The target was a DUF3888 domain-containing protein, or possibly one domain of it. Its binding site comprised a helix, the loop that follows it, and a nearby strand running into a second loop.

Target sequence: MIERLIEPISKTIEEHDEPKLWNRGFEKIVKIKKDQTNNVFYVTVQVQTFEGAHNPPYGEETITFQIRGNEINVSNYQHREIPEAEWSKLELR

The binder was a 115-residue nanobody with this starting sequence: QLQLVESGGGLVQAGGSMRLSCAASRNDDLFRYGWHRQAPGKQRELVAKIGIGRAYYADSVKGRFTISRDNTKNTVYLQMNSLKVEDTAVYYCAAYDQGLNREYWGQGTQVTVSS

Folding the sequences together gives this model.
Amino acid sequence: MIERLIEPISKTIEEHDEPKLWNRGFEKIVKIKKDQTNNVFYVTVQVQTFEGAHNPPYGEETITFQIRGNEINVSNYQHREIPEAEWSKLELR
Amino acid sequence: QLQLVESGGGLVQAGGSMRLSCAASRNDDLFRYGWHRQAPGKQRELVAKIGIGRAYYADSVKGRFTISRDNTKNTVYLQMNSLKVEDTAVYYCAAYDQGLNREYWGQGTQVTVSS
Repeated sequence: MIERLIEPISKTIEEHDEPKLWNRGFEKIVKIKKDQTNNVFYVTVQVQTFEGAHNPPYGEETITFQIRGNEINVSNYQHREIPEAEWSKLELR
Repeated sequence: QLQLVESGGGLVQAGGSMRLSCAASRNDDLFRYGWHRQAPGKQRELVAKIGIGRAYYADSVKGRFTISRDNTKNTVYLQMNSLKVEDTAVYYCAAYDQGLNREYWGQGTQVTVSS
């Protein structure tokens, strides 16, 4: 499931902001919900974004994907710029 | 391993145009490319970057420079128009391989804009 989301994550970030970088394998699964009526999974992931050489500005992108079989659609997107006070908590490596 | 080779730099008069090329030894849709520059005595700065199809530009070059990628040729371009003396720098191609979480840099190409 996570491997299917790598390209959708990158595409979604680019479409909502700019072509920022993020580390594959460091995404967090925040929530998984199944809609039994429609046989659809809602998967919410969170990634941290950066510029080249892991430079600021840093972003937190929270994306909810609607997954039906082979279809993956974005149902929600939230962006937060990570303030300097939180930079010590970054998981970039 | 990914190799990046810049070409197209040289001497150009202010107001002129120049196109830089960056040949990559392989390409993937998930690669993210950028052009950076470093003038003497200054920090390296982002000039432009391009993802799957969306480009981003530094304010100092907006409207004058265009980044593009040709995935069939594994090549990234920087078309530079209306050049200014302030654009004089070594220009570097960079690529980020999302599959390996690795950043790669070319050796750079000198651009000199004379008045």

Residues are numbered sequentially along each chain, not by an antibody scheme. The binder's CDR1 and CDR2 loops mainly faced the helix and the acidic stretch around target Glu14 and Glu18, while CDR3 met target Leu21 to Arg24 and Phe50 to Ala53. Each trial edited the best design so far, termed the working design. All structures and outcomes were computed, and none was measured experimentally.

With Glu103→Lys included, the binder was predicted to fall far short of the working design. Glu103, in CDR3, had rested against target Gly52 and hydrogen-bonded to the backbone of Ala53, whereas the variant could not be placed reliably. A positive side chain may have been poorly suited to this patch of backbone.

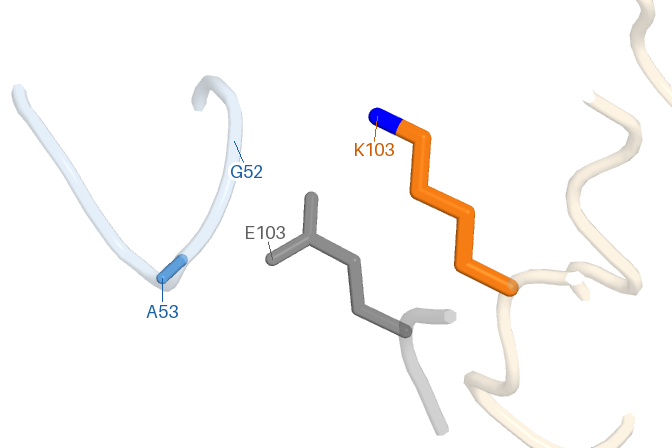
Glu103→Lys beside target Gly52 and Ala53, with the old side chain in gray, the new one in orange and target residues in blue. Only one of the repeated predictions is pictured each time, with dashes for its possible hydrogen bonds; the description keeps to bonds found in a majority of the models.

Predicted binding for the Tyr96→Trp and Glu103→Ile variant seemed level with that of the working design. In CDR3, Trp96 retained tyrosine's packing against target Leu21 and Phe50, and Ile103 still lay against target Gly52. The hydrogen bonds these positions had made to target Trp22, Asn23 and Ala53 disappeared, so either they mattered little or the edits offset each other.

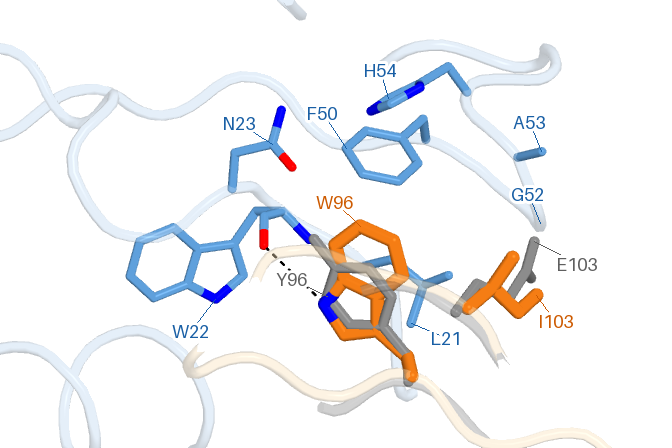
Tyr96→Trp and Glu103→Ile with target Leu21 to Asn23, Phe50, Gly52 and Ala53.

The Asn101→Phe variant was expected to bind far less strongly. Asn101, in CDR3, had fitted against target Asn23 and Arg24, hydrogen-bonding to the latter's backbone. Phenylalanine is bulkier and has no polar side-chain group, which may explain why no dependable complex emerged.

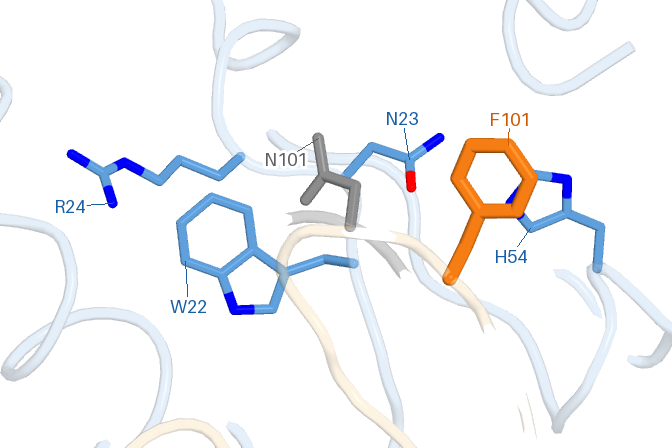
Asn101→Phe with target Trp22, Asn23, Arg24 and His54.

The next trial paired Gly51→Leu with Arg54→Lys in CDR2. Together they greatly weakened predicted binding. Gly51 had only grazed target Glu14 and Pro19, while Arg54 had packed against Glu14 and Glu15 and bonded to Glu14 through its own backbone. The variant's position was uncertain, and crowding by leucine could not be distinguished from the loss of arginine as the cause.

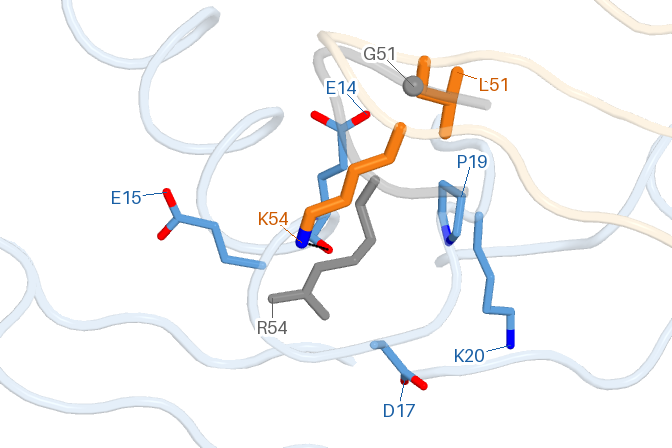
Gly51→Leu and Arg54→Lys with target Glu14, Glu15 and Pro19.

Carrying Lys49→Arg, the binder was predicted to track the working design closely. Lys49, in CDR2, had formed salt bridges with target Glu18 and Glu51. Arginine instead hydrogen-bonded to the backbones of target Pro19 and Glu51 and leaned on Leu21, apparently an even exchange, and lysine was retained.

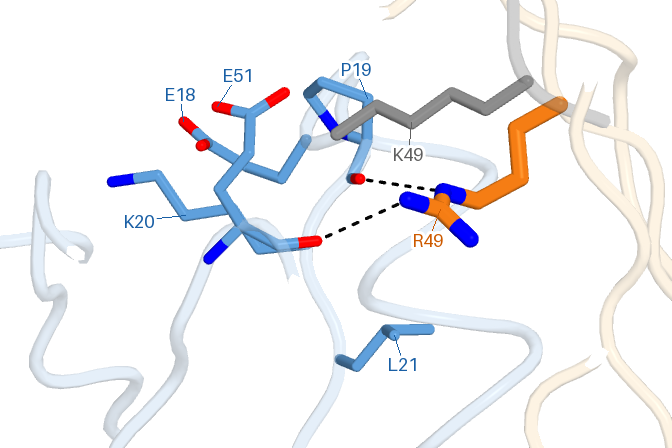
Lys49→Arg with target Glu18, Pro19, Leu21 and Glu51.

Computed binding strength for the Tyr96→Val and Gln98→Lys variant was far below that of the working design. Tyr96 had covered target Leu21 and Phe50, and Gln98 had both packed against and hydrogen-bonded to target Trp22. No trustworthy arrangement was found for the variant, and either CDR3 edit could have been responsible.

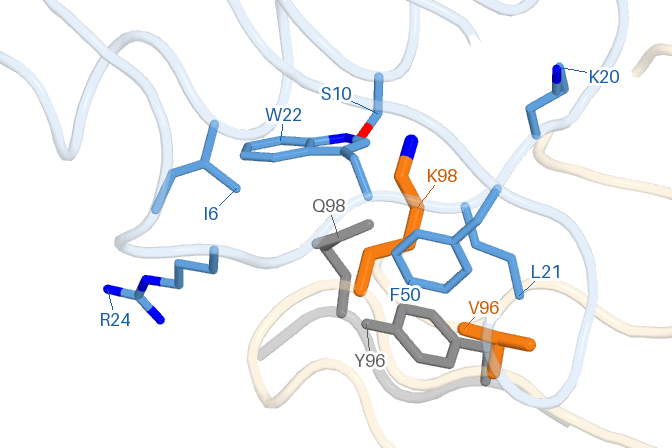
Tyr96→Val and Gln98→Lys, superimposed on the earlier design's pose, with target Leu21, Trp22 and Phe50.

The Arg32→His variant was predicted to bind far more strongly and became the working design. In CDR1, histidine gave up arginine's salt bridge to target Glu14, kept the contact with Leu21 and added one with Pro19. Binder Lys49 also gained a hydrogen bond to the Pro19 backbone. A compact ring plausibly suited these nonpolar residues better than a long, charged chain.

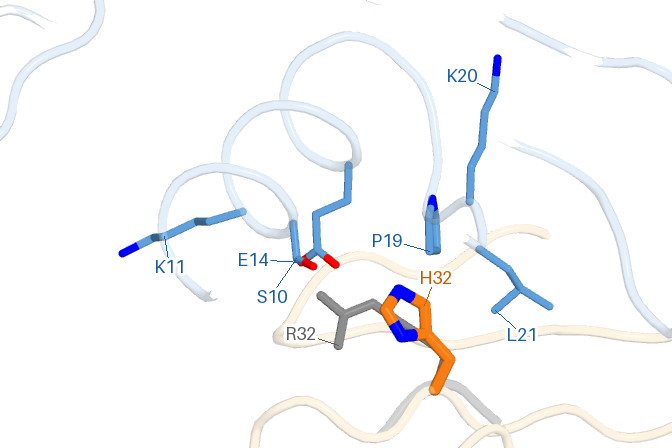
Arg32→His with target Glu14, Pro19 and Leu21.

Arg54→Tyr came next, and it severely impaired modelled binding. In the working design, Arg54 lay against target Glu14 and Pro19, with its backbone bonded to Glu14. Tyrosine could in principle keep that bond, so the lack of a well-defined complex suggested that arginine's charge or flexibility mattered beside this acidic stretch.

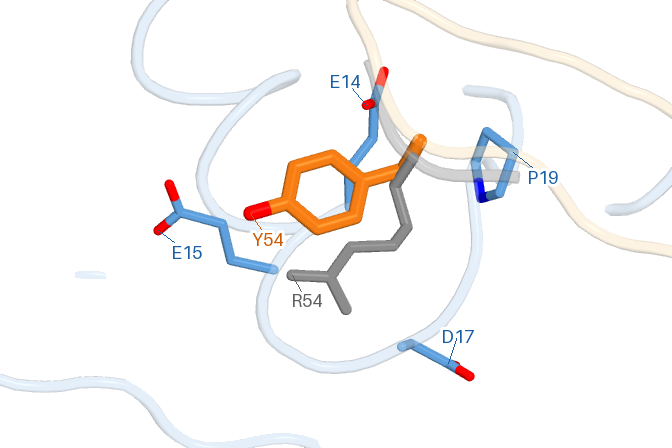
Arg54→Tyr with target Glu14, Glu15, Asp17 and Pro19.

With Gln98→Val and Asn101→Thr included, the binder was predicted to underperform the working design by a wide margin. Val98 still touched target Trp22 but lost the hydrogen bond to its backbone, and Thr101 kept target Asn23 but released Arg24. A new bond between the backbones of Val98 and target Arg24, and packing of binder Glu103 against target Ala53, apparently did not compensate. Neither edit's share was isolated.

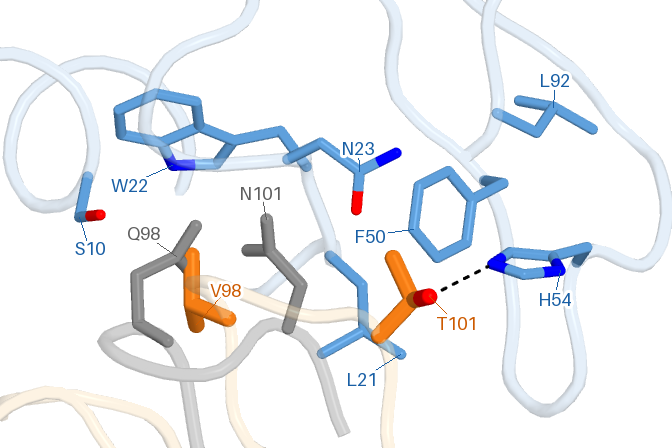
Gln98→Val and Asn101→Thr with target Leu21, Trp22 and Asn23.

Predicted binding for the Tyr96→His variant seemed much weaker than for the working design. Histidine still met target Leu21 and Phe50 but lost the hydrogen bond to Asn23, while binder Arg54 gained one to the backbone of target Asp17. The smaller, more polar ring probably covered the hydrophobic patch less well.

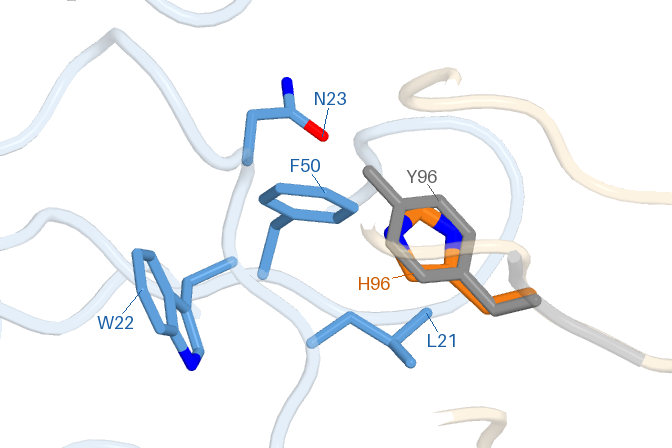
Tyr96→His with target Leu21, Trp22, Asn23 and Phe50.

The Gly53→Ile and Gly99→Tyr variant was expected to bind more strongly, and both edits were carried forward. Ile53, in CDR2, preserved the backbone hydrogen bond to target Glu14 and added packing along Lys11, Glu14 and Glu15, whose aliphatic stems can accommodate a nonpolar neighbor. In CDR3, Tyr99 bonded through its backbone to target Arg24, which glycine had scarcely reached. Binder Tyr96 gained packing against target Trp22, while binder His32 and Ile52 lost theirs against Pro19 and Ser10, respectively. The gain could not be assigned to either edit alone.

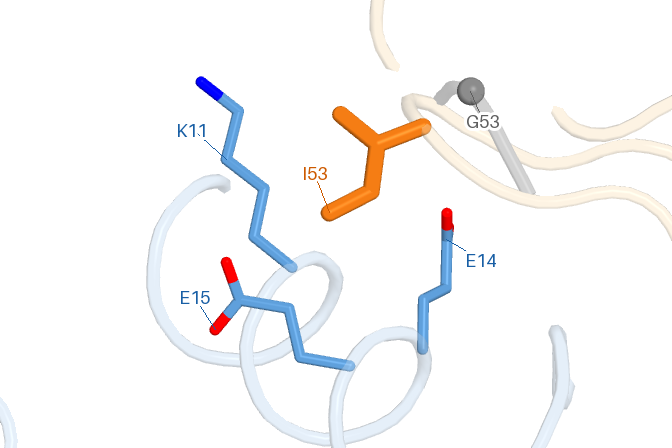
Gly53→Ile with target Lys11, Glu14 and Glu15.

The following trial introduced Tyr96→Ile, which sharply reduced predicted binding. Tyrosine had spanned target Leu21, Trp22 and Phe50 and hydrogen-bonded to Asn23 and the Trp22 backbone. The variant had no convincing placement, suggesting that hydrophobicity without a broad ring was insufficient.

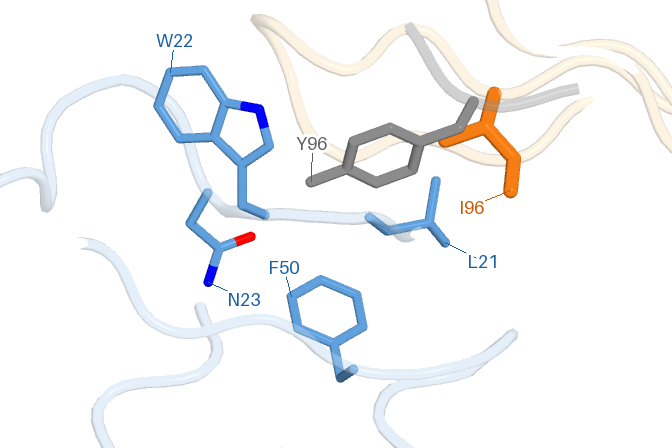
Tyr96→Ile with target Leu21, Trp22, Asn23 and Phe50.

With Tyr96→Ser in place, the binder was predicted to lag far behind the working design. Serine retained a hydroxyl but presumably could neither reach target Asn23 nor fill the space against Leu21, Trp22 and Phe50. The binding geometry was again unresolved.

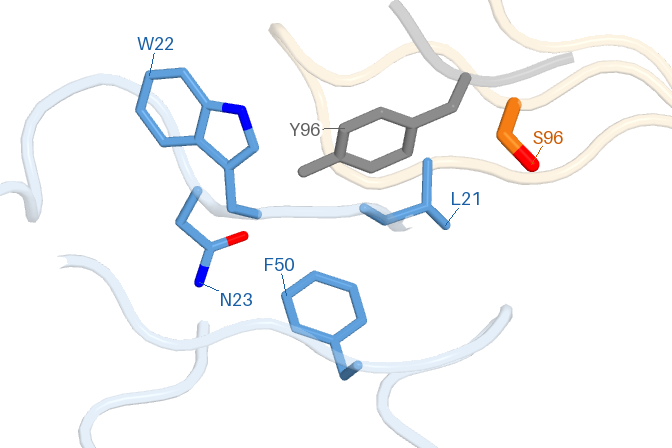
Tyr96→Ser with target Leu21, Trp22, Asn23 and Phe50.

Computed binding strength for the Glu103→Gln variant was about level with the working design, which stayed unchanged. Glutamine kept the contact with target Gly52 but not the hydrogen bond to the Ala53 backbone. As with isoleucine earlier, neither that bond nor the negative charge appeared essential.

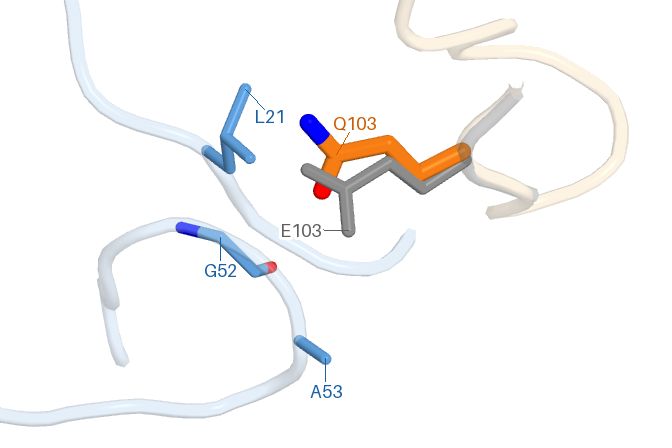
Glu103→Gln with target Leu21, Gly52 and Ala53.

The Tyr96→Trp variant, this time without an accompanying edit, was predicted to bind more strongly and became the working design. Tryptophan kept target Leu21, Phe50 and the bond to the Trp22 backbone, and extended to Ala53, although the Asn23 bond and the packing against Trp22 were lost. Binder Ile52 regained its contact with target Ser10. The larger ring probably fitted the hydrophobic patch better. Its earlier neutral result may have reflected the accompanying Glu103→Ile or the different surrounding sequence.

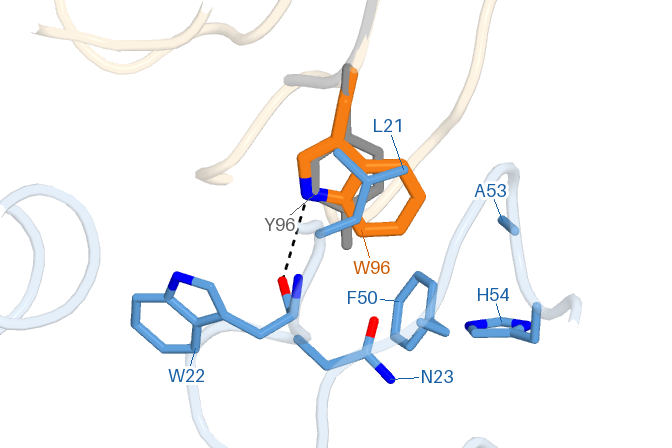
Tyr96→Trp with target Leu21, Trp22, Asn23, Phe50 and Ala53.

Tyr56→Ser followed, and it left predicted binding essentially unchanged. Tyr56, in CDR2, had rested on target Glu18, and serine maintained that contact while adding a hydrogen bond. The ring thus seemed dispensable, but the edit offered no clear advantage and was not kept.

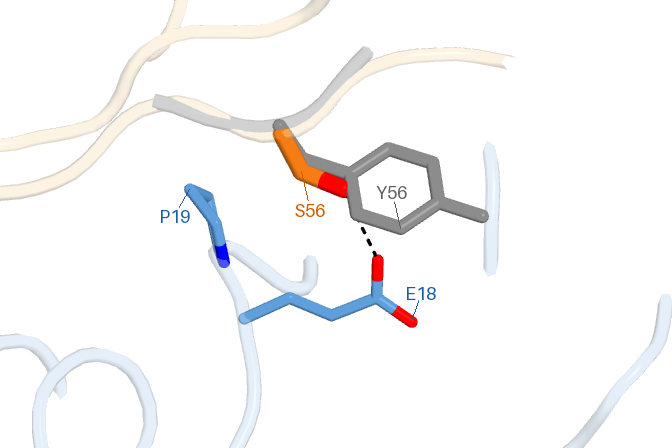
Tyr56→Ser with target Glu18 and Pro19.

The best design overall combined Arg32→His, Gly53→Ile, Tyr96→Trp and Gly99→Tyr. Its interface was modelled with confidence, and it was predicted to bind far better than the starting nanobody.

Final sequence: QLQLVESGGGLVQAGGSMRLSCAASRNDDLFHYGWHRQAPGKQRELVAKIGIIRAYYADSVKGRFTISRDNTKNTVYLQMNSLKVEDTAVYYCAAWDQYLNREYWGQGTQVTVSS

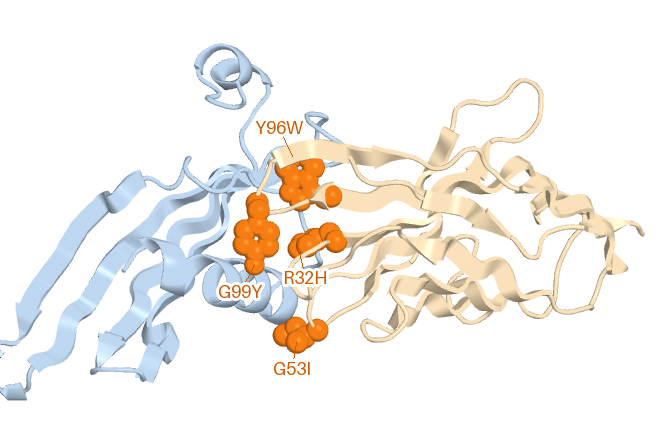
The final complex, with the target in pale blue, the binder in pale orange and the side chains that differ from the start as orange spheres.

Taken together, the predictions favored a large aromatic residue at binder position 96, set against target Leu21 and Phe50. Tryptophan did best, followed by tyrosine, while histidine, isoleucine and serine fared much worse. At binder position 32, compact histidine beside target Leu21 was preferred to arginine, even at the cost of a salt bridge. Facing the target's acidic stretch, the predictions supported arginine at 54 and either lysine or arginine at 49, and they favored isoleucine at 53, against the helix, when paired with tyrosine at 99.

They also favored keeping binder Gln98 and Asn101, whose amides hydrogen-bonded to the target backbone at Trp22 and Arg24, although Gln98 was never edited alone. Binder position 56 tolerated serine, and 103 tolerated a neutral side chain. Besides smaller residues at 96, the changes to avoid were lysine at 103, phenylalanine at 101, tyrosine at 54, and leucine at 51 combined with lysine at 54.